Designing an antibody Fv against a bacterial pterin pyrophosphokinase

The chemical problem at this site is a mostly helical surface where greasy and charged side chains sit close together. A binder has to cover leucine, valine, isoleucine and phenylalanine without stranding the arginines, lysine and aspartates among them. The target is the folate-pathway enzyme 2-amino-4-hydroxy-6-hydroxymethyldihydropteridine pyrophosphokinase. Every structure and outcome here is a model prediction, and none comes from an experiment.

Target sequence: MEIAYIGVGSNIGPEENISNALRLLASSLSVTGISPFYRSKAVGTVDQPDFVNGVFRIRTGISARKLKFNVLRGIEDRLGRVRNADKNAPRTIDLDLLLYGELILQAADLTLPDPELTHYPFVGVPLKELEPTLRVPGTGKLLNEIFPLSPDAYDLVLLSDFTDGLRIIR

Starting Fv: VH: QVQLVQSGAEVKKPGSSVKVSCKVSGGSLINYSINWVRQAPGQGLEWMGRIVLFFGRTNYAQKFQGRVTITADESTSTAYMELSSLRSEDTAVYYCARESLFEEDDIWGQGTMVTVSS VL: DIQMTQSPSSLSASVGDRVTITCQASQDVTGLLNWYQHKPGKAPNLLISDATRLQTGVPSRFSGSGSGTHFTFTISSLQPEDIATYYCQHDQTTRPDTFGQGTKLEIK

Structure prediction before any mutation:
Amino acid sequence: MEIAYIGVGSNIGPEENISNALRLLASSLSVTGISPFYRSKAVGTVDQPDFVNGVFRIRTGISARKLKFNVLRGIEDRLGRVRNADKNAPRTIDLDLLLYGELILQAADLTLPDPELTHYPFVGVPLKELEPTLRVPGTGKLLNEIFPLSPDAYDLVLLSDFTDGLRIIR
Amino acid sequence: QVQLVQSGAEVKKPGSSVKVSCKVSGGSLINYSINWVRQAPGQGLEWMGRIVLFFGRTNYAQKFQGRVTITADESTSTAYMELSSLRSEDTAVYYCARESLFEEDDIWGQGTMVTVSS
Amino acid sequence: DIQMTQSPSSLSASVGDRVTITCQASQDVTGLLNWYQHKPGKAPNLLISDATRLQTGVPSRFSGSGSGTHFTFTISSLQPEDIATYYCQHDQTTRPDTFGQGTKLEIK
């Protein structure tokens, strides 16, 4: 059994789609933690709705590759994600494998730790709040060393009622 | 003990259809993929298609697209494979296999012999 | 559909020999590559998942390696009960699966 961290994002019906993703995951996997969720601006094309982002912590007995390519991708597809050339297009759901135990992996189709967790505050801040003592594998750094500021300094707006609702679903 | 129990052997005429059942005894379908694989005499294993109830998805091998239909009935824990427009080269042993989406679990049925002859 | 090509198509070896079978995929299979053993009159038996993951109850003389499009299956010391046909199979639930053509293993 390993502990994995799933980056969650949506900007089409985000409350419904994130809640549905959680219900699917929780029906079959142990969801052991839910970060605070935040509203943030979409990256890239300016005419998109804001994103809602957060992190799920899970326990799993399947491999990182099965988790990413079979389970997470399968849930994304079921929830109507359309994959197109514009990787910044609006989407119903993103489920990204951020960390899988202490695994360090560098492959064309899977990098762990996911570089986004040290690059984007909308990934790193929720994870930091879920796991304040976690050191990023391979770097030795705490997320607080990478994202030391309060969420509002990164233009992240806490969705406390939505976050509480997700914790009840779990 | 989970078992996949398939329907009995069948003899069919060319141009007809066959429907093979696969009952999951002592288990369920929802968190699993149900795959159909056949082996003709003297040939290798050939994947035909899959149903994944958890994702609401069915996939078919290109070779069988348009002739194969895979379905499942959760209330009876039974999956089905129907192959239409049968030909002599469809004579084979047909297997169902259940693979867990969330654990390392791979269970096969006993196989069903389908013979297509005039 | 992805093509899976095994080598060799047949092999004859003595008890105690090291046996190696290779599998080439026409596209990257994300490391989701299985090895099956199939004996006459029995259902196929999964030995290795995810290229390297030995299944419960499978003897440690069986192993797998590889990534991308090239994978290797090894029996370190062949036993009489290992007579079978061996198949590689890529295993992604979001796309059609494919088996290799098989490698028939016989003992001299």

Numbering runs sequentially along each chain, not by an antibody scheme. At the start, heavy-chain F54 and F55 in CDR-H2 and F102 in CDR-H3 cover a patch around target L24, V71 and I75. Heavy-chain E104 and light-chain D50 pair with target K66, and the light chain also lies against target R65, F69 and N70.

The first design changes heavy-chain F to L at position 54 and F to D at position 55. Were the binder to take these on, the predicted result would be a loss of binding. F54 lies against target L24, S28 and I75, with a backbone hydrogen bond to R78, while leucine only grazes the surface. D55 forms a salt bridge with target R78 but gives up the phenylalanine's packing on N70, V71 and G74. The new charge pair apparently cannot pay for the lost nonpolar cover.

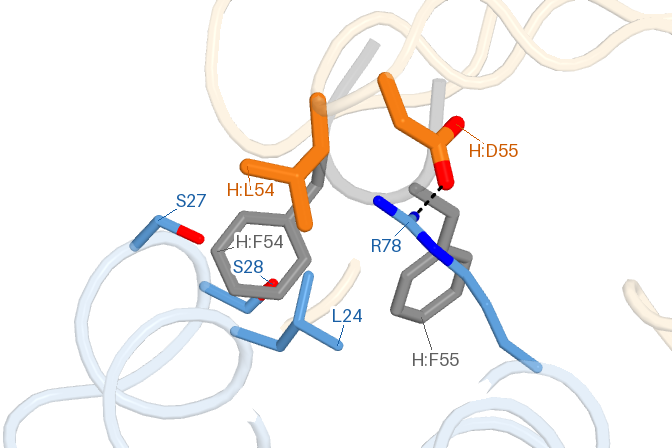
Heavy-chain F54L and F55D near target L24, S27, S28 and R78, with the old binder laid onto the new pose, old side chains in gray, new ones in orange and target residues in blue. Each close-up shows one of several predicted models, with close polar atoms joined by dashes; only those that persist from model to model count as bonds in the text.

Next come heavy-chain F to H at position 54 and F to G at position 55. For the binder carrying them, predicted association is disfavored relative to the best design so far, still the starting Fv. Histidine keeps the backbone bond to target R78 but not the packing, and glycine has no side chain to offer. Heavy-chain F102 also loses target V71, so the nonpolar patch is probably left underfilled.

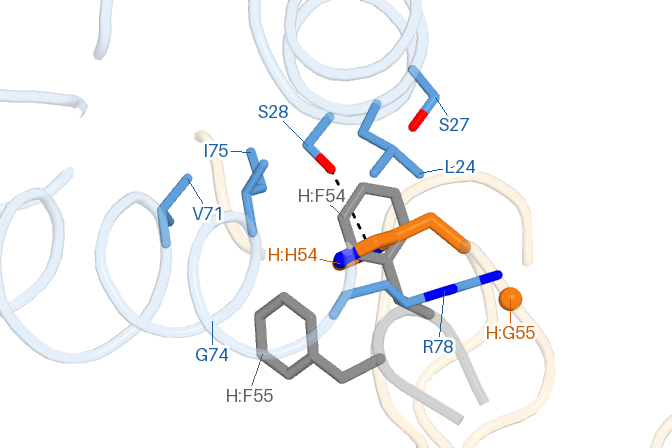
Heavy-chain F54H and F55G beside target L24, V71, I75 and R78.

The third design combines heavy-chain F to S at position 55, R to N at position 57 and E to Y at position 103 with light-chain S to W at framework position 49. Within the binder, these changes sharply decrease predicted affinity. The model cannot place this variant reliably, so there are no new contacts to read. The F55 ring and the R57 salt bridge to target D77 are both removed, but the blame cannot be assigned.

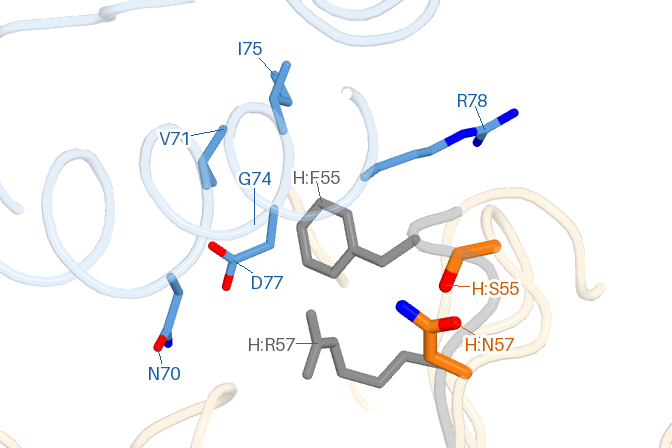
Heavy-chain F55S and R57N laid onto the earlier design's pose, near target V71, G74, D77 and R78.

Now take heavy-chain L to I at position 53, F to W at position 54 and F to S at position 102, plus light-chain S to G at position 49. Were the binder to adopt them, modelled binding would weaken. Tryptophan seems to fit, covering target L24, S28, V71 and I75 and hydrogen bonding to S27 and the L24 backbone. S102 bonds to the target backbone and still touches L29, but lacks the ring that covered S28 and V71. I53 and G49 make no lasting contact. Shrinking F102 is a plausible cost, though it is not tested alone.

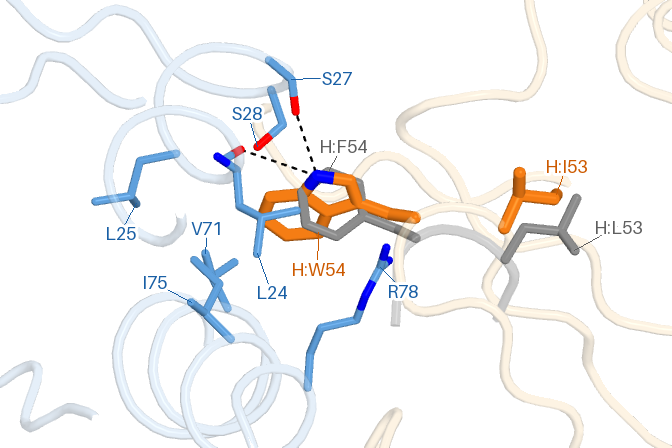
Heavy-chain F54W and L53I near target L24, S27, S28, V71 and I75.

On the light chain, try L to F at position 32 and D to G at position 50. With this pair, computed association is less favorable than for the starting Fv. F32 in CDR-L1 extends the leucine's packing on target R65 and K66 to F69 and N70. G50 in CDR-L2, however, loses the hydrogen bond to target S63 and the salt bridge to K66, and heavy-chain E104 loses its bridge too. New backbone bonds to K66 are likely a poor substitute for those carboxylates.

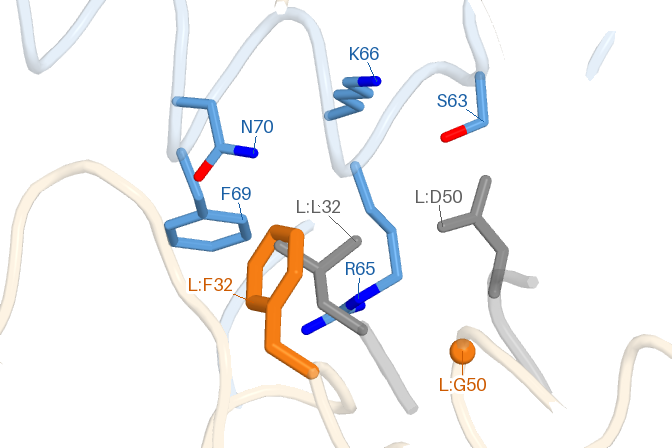
Light-chain L32F and D50G around target S63, R65, K66, F69 and N70.

Another design joins heavy-chain E to W at position 99 with light-chain T to Y at position 30, D to Q at position 50 and D to Y at position 91. Together they lower the binder's predicted affinity. Y30 keeps the threonine's contacts with target R65 and F69 and adds R73 and D109, while W99 and Y91 offer little contact. Q50 retains the bond to target S63 but cannot form a salt bridge with K66. Stripping acids from around that lysine may outweigh the tyrosine's gains.

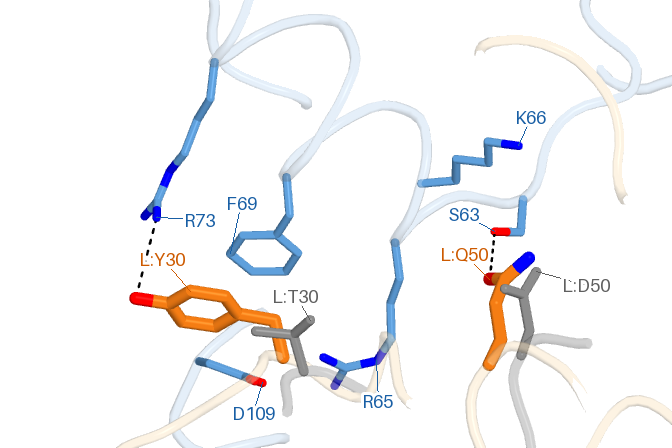
Light-chain T30Y and D50Q with target S63, R65, K66, F69, R73 and D109.

Were the binder to take on heavy-chain F to E at position 55 and light-chain S to I at position 49, the expected result would be a large loss of binding. E55 touches target G74 but leaves N70 and V71, putting a carboxylate with no salt bridge where a ring was. I49 makes no steady contact, and neighboring light-chain D50 stops packing on target K66. I suspect the misplaced charge, but either mutation could contribute.

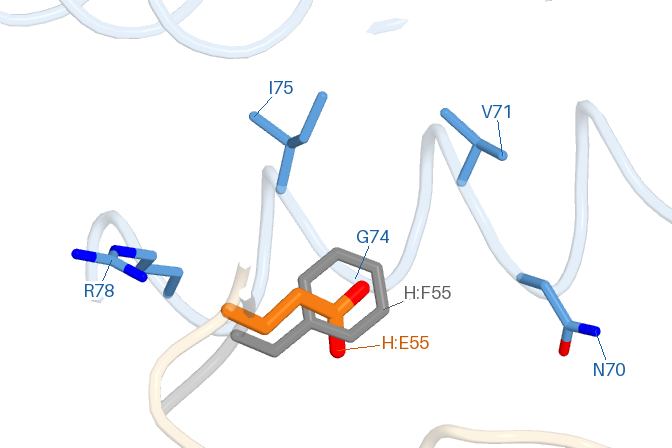
Heavy-chain F55E near target N70, V71, G74, I75 and R78.

For the binder carrying heavy-chain L to Y at position 101 and E to I at position 103, predicted association is strongly disfavored. Both CDR-H3 positions only brush the target near I62, before and after, so the contacts do not explain the drop. These residues may help shape the loop that presents F102 and E104.

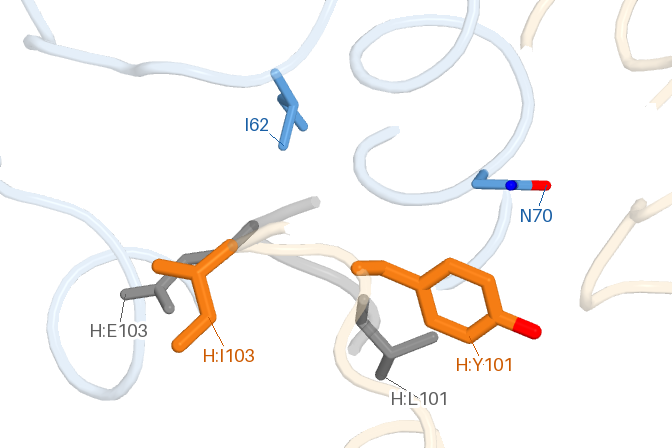
Heavy-chain L101Y and E103I beside target I62 and N70.

The next pair is heavy-chain G to E at position 56 and light-chain T to F at position 93. These changes increase the binder's predicted affinity, and both are carried forward. G56 had no steady contact, whereas E56 lies along target R78 and forms a salt bridge with it. Unlike the earlier D55, it reaches that arginine without sacrificing a ring. F93 in CDR-L3 keeps the threonine's backbone bond and packing with target N70. The salt bridge is the more visible gain, though the two are not separated.

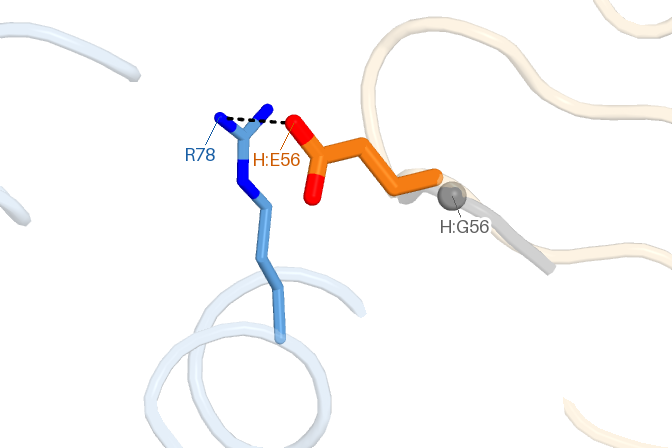
Heavy-chain G56E beside target R78.

Were this updated binder to take on heavy-chain F to P at position 54 and light-chain F to L at position 93, modelled binding would be about unchanged, and neither is kept. L93 holds target N70 as before. Proline gives up the packing on target L24 and I75, but heavy-chain F55 takes over the backbone bond to R78, and heavy-chain N31 settles against S27 and S28. So F54 appears replaceable in this setting, which cautions against blaming position 54 for the earlier losses.

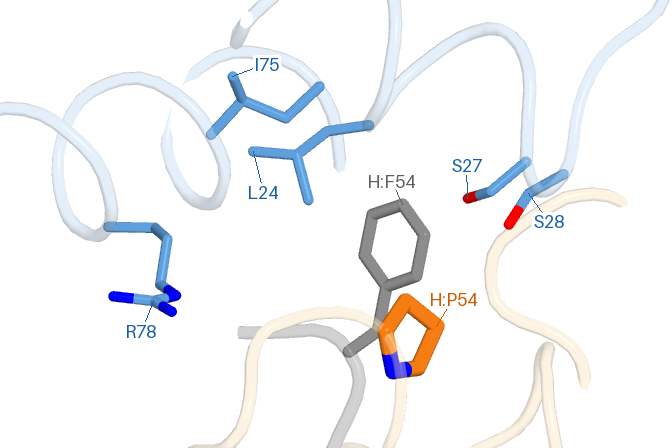
Heavy-chain F54P near target L24, S27, S28, I75 and R78.

For the binder carrying heavy-chain V to I at position 52 and light-chain T to K at position 30, predicted association is favored over the best design so far, so both stay. The contacts do not show why. Position 52 remains off the target, K30 repeats the backbone bond to target R65 and the packing on F69, and heavy-chain E104 even loses its bridge to K66. The lysine might ease repulsion between light-chain D28 and target D109, but that is a guess.

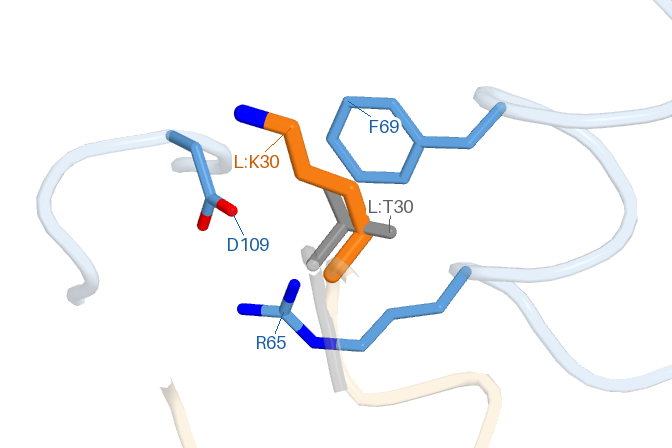
Light-chain T30K with target R65, F69 and D109.

Then come heavy-chain F to R at position 55 and L to Q at position 101. Within the binder, they greatly decrease computed affinity, and no reliable pose emerges. F55 had been resting on target G74 and I75, and an arginine there would bring positive charge close to target R78. Both positions also trade a nonpolar side chain for a polar one, so either could be responsible.

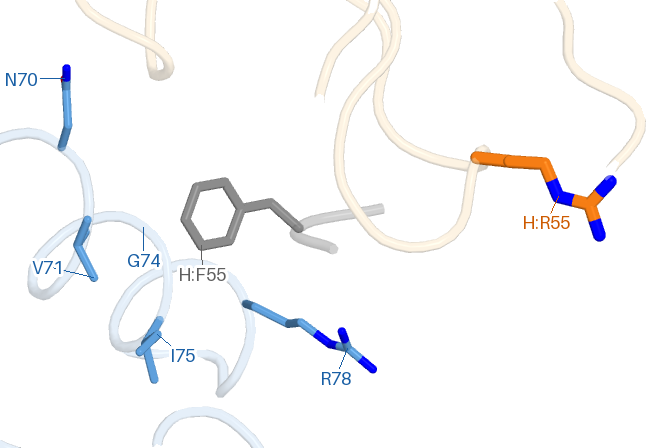
Heavy-chain F55R laid onto the earlier design's pose, near target V71, G74, I75 and R78.

Consider heavy-chain S to G at position 28, I to Y at position 30 and R to S at position 57, with light-chain R to S at position 53. Were the binder to take these on, predicted binding would improve, and all are carried forward. Y30 in CDR-H1 adds a hydrogen bond to target R78, while G28 stays off the target. The serines give up the arginines' contacts, heavy-chain 57 with target D77 and light-chain 53 with G61 and S63. Heavy-chain E104 regains target K66 as heavy-chain E99 releases it. Less positive charge facing this basic surface may help, as may the tyrosine.

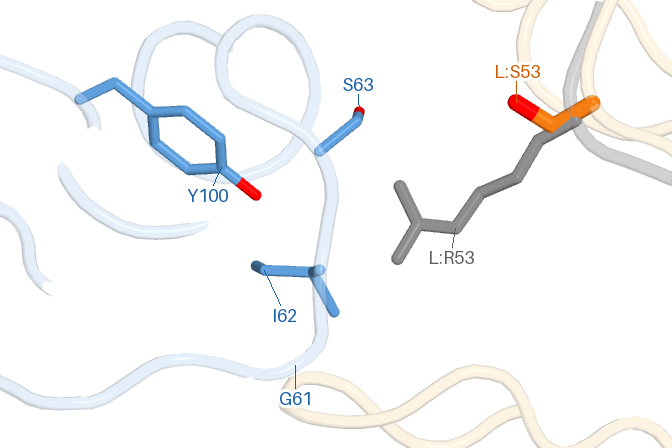
Light-chain R53S near target G61, I62, S63 and Y100.

For the binder carrying light-chain Q to L at position 92 and R to I at position 95, predicted association is on par with the best design so far, and neither is kept. Q92 only skims target N70, whereas L92 packs against F69. Position 95 stays off the target. The added nonpolar contact brings no evident net gain.

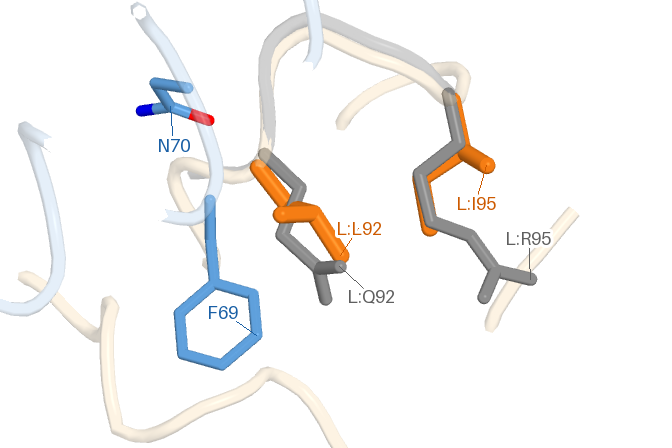
Light-chain Q92L and R95I near target F69 and N70.

The best design overall is therefore the one that introduces heavy-chain Y30. It carries heavy-chain G28, Y30, I52, E56 and S57 with light-chain K30, S53 and F93. Its predicted binding is far better than that of the starting Fv, and its interface is modelled with confidence.

Final Fv: VH: QVQLVQSGAEVKKPGSSVKVSCKVSGGGLYNYSINWVRQAPGQGLEWMGRIILFFESTNYAQKFQGRVTITADESTSTAYMELSSLRSEDTAVYYCARESLFEEDDIWGQGTMVTVSS VL: DIQMTQSPSSLSASVGDRVTITCQASQDVKGLLNWYQHKPGKAPNLLISDATSLQTGVPSRFSGSGSGTHFTFTISSLQPEDIATYYCQHDQFTRPDTFGQGTKLEIK

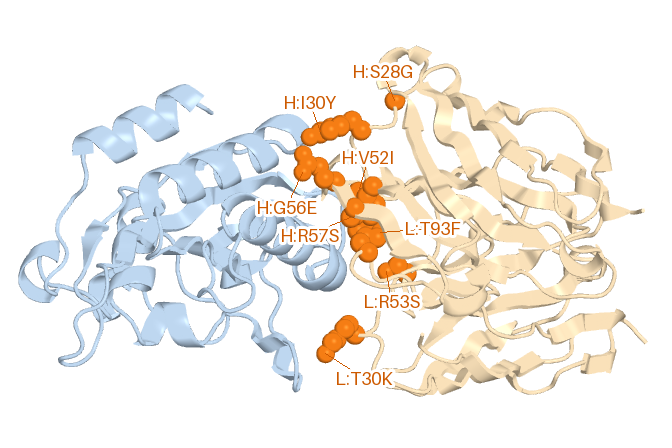
The whole final complex, with the target in pale blue, the binder in pale orange and side chains that differ from the start as orange spheres.

For this target, the predictions favor nonpolar cover with complementary charge around it. Keep phenylalanine at heavy-chain 55 over target V71, G74 and I75, and at heavy-chain 102 over S28, L29 and V71. Heavy-chain F54 covers target L24 and I75 but seems more negotiable. Target R78 suits an acid at heavy-chain 56 and a tyrosine at heavy-chain 30, and target K66 suits acids at heavy-chain 104 and light-chain 50. Light-chain 30 and 93 bond through their backbones to target R65 and N70 and appear to accept varied side chains, while the salt bridge to D77 looks dispensable.

The predictions argue against small or charged residues at heavy-chain 55 and against neutralizing light-chain D50. They also counsel care at heavy-chain 101 and 103 and light-chain 49, where every design with a mutation fares worse despite little original contact. Since all these mutations come in combinations, each single-position preference remains an inference.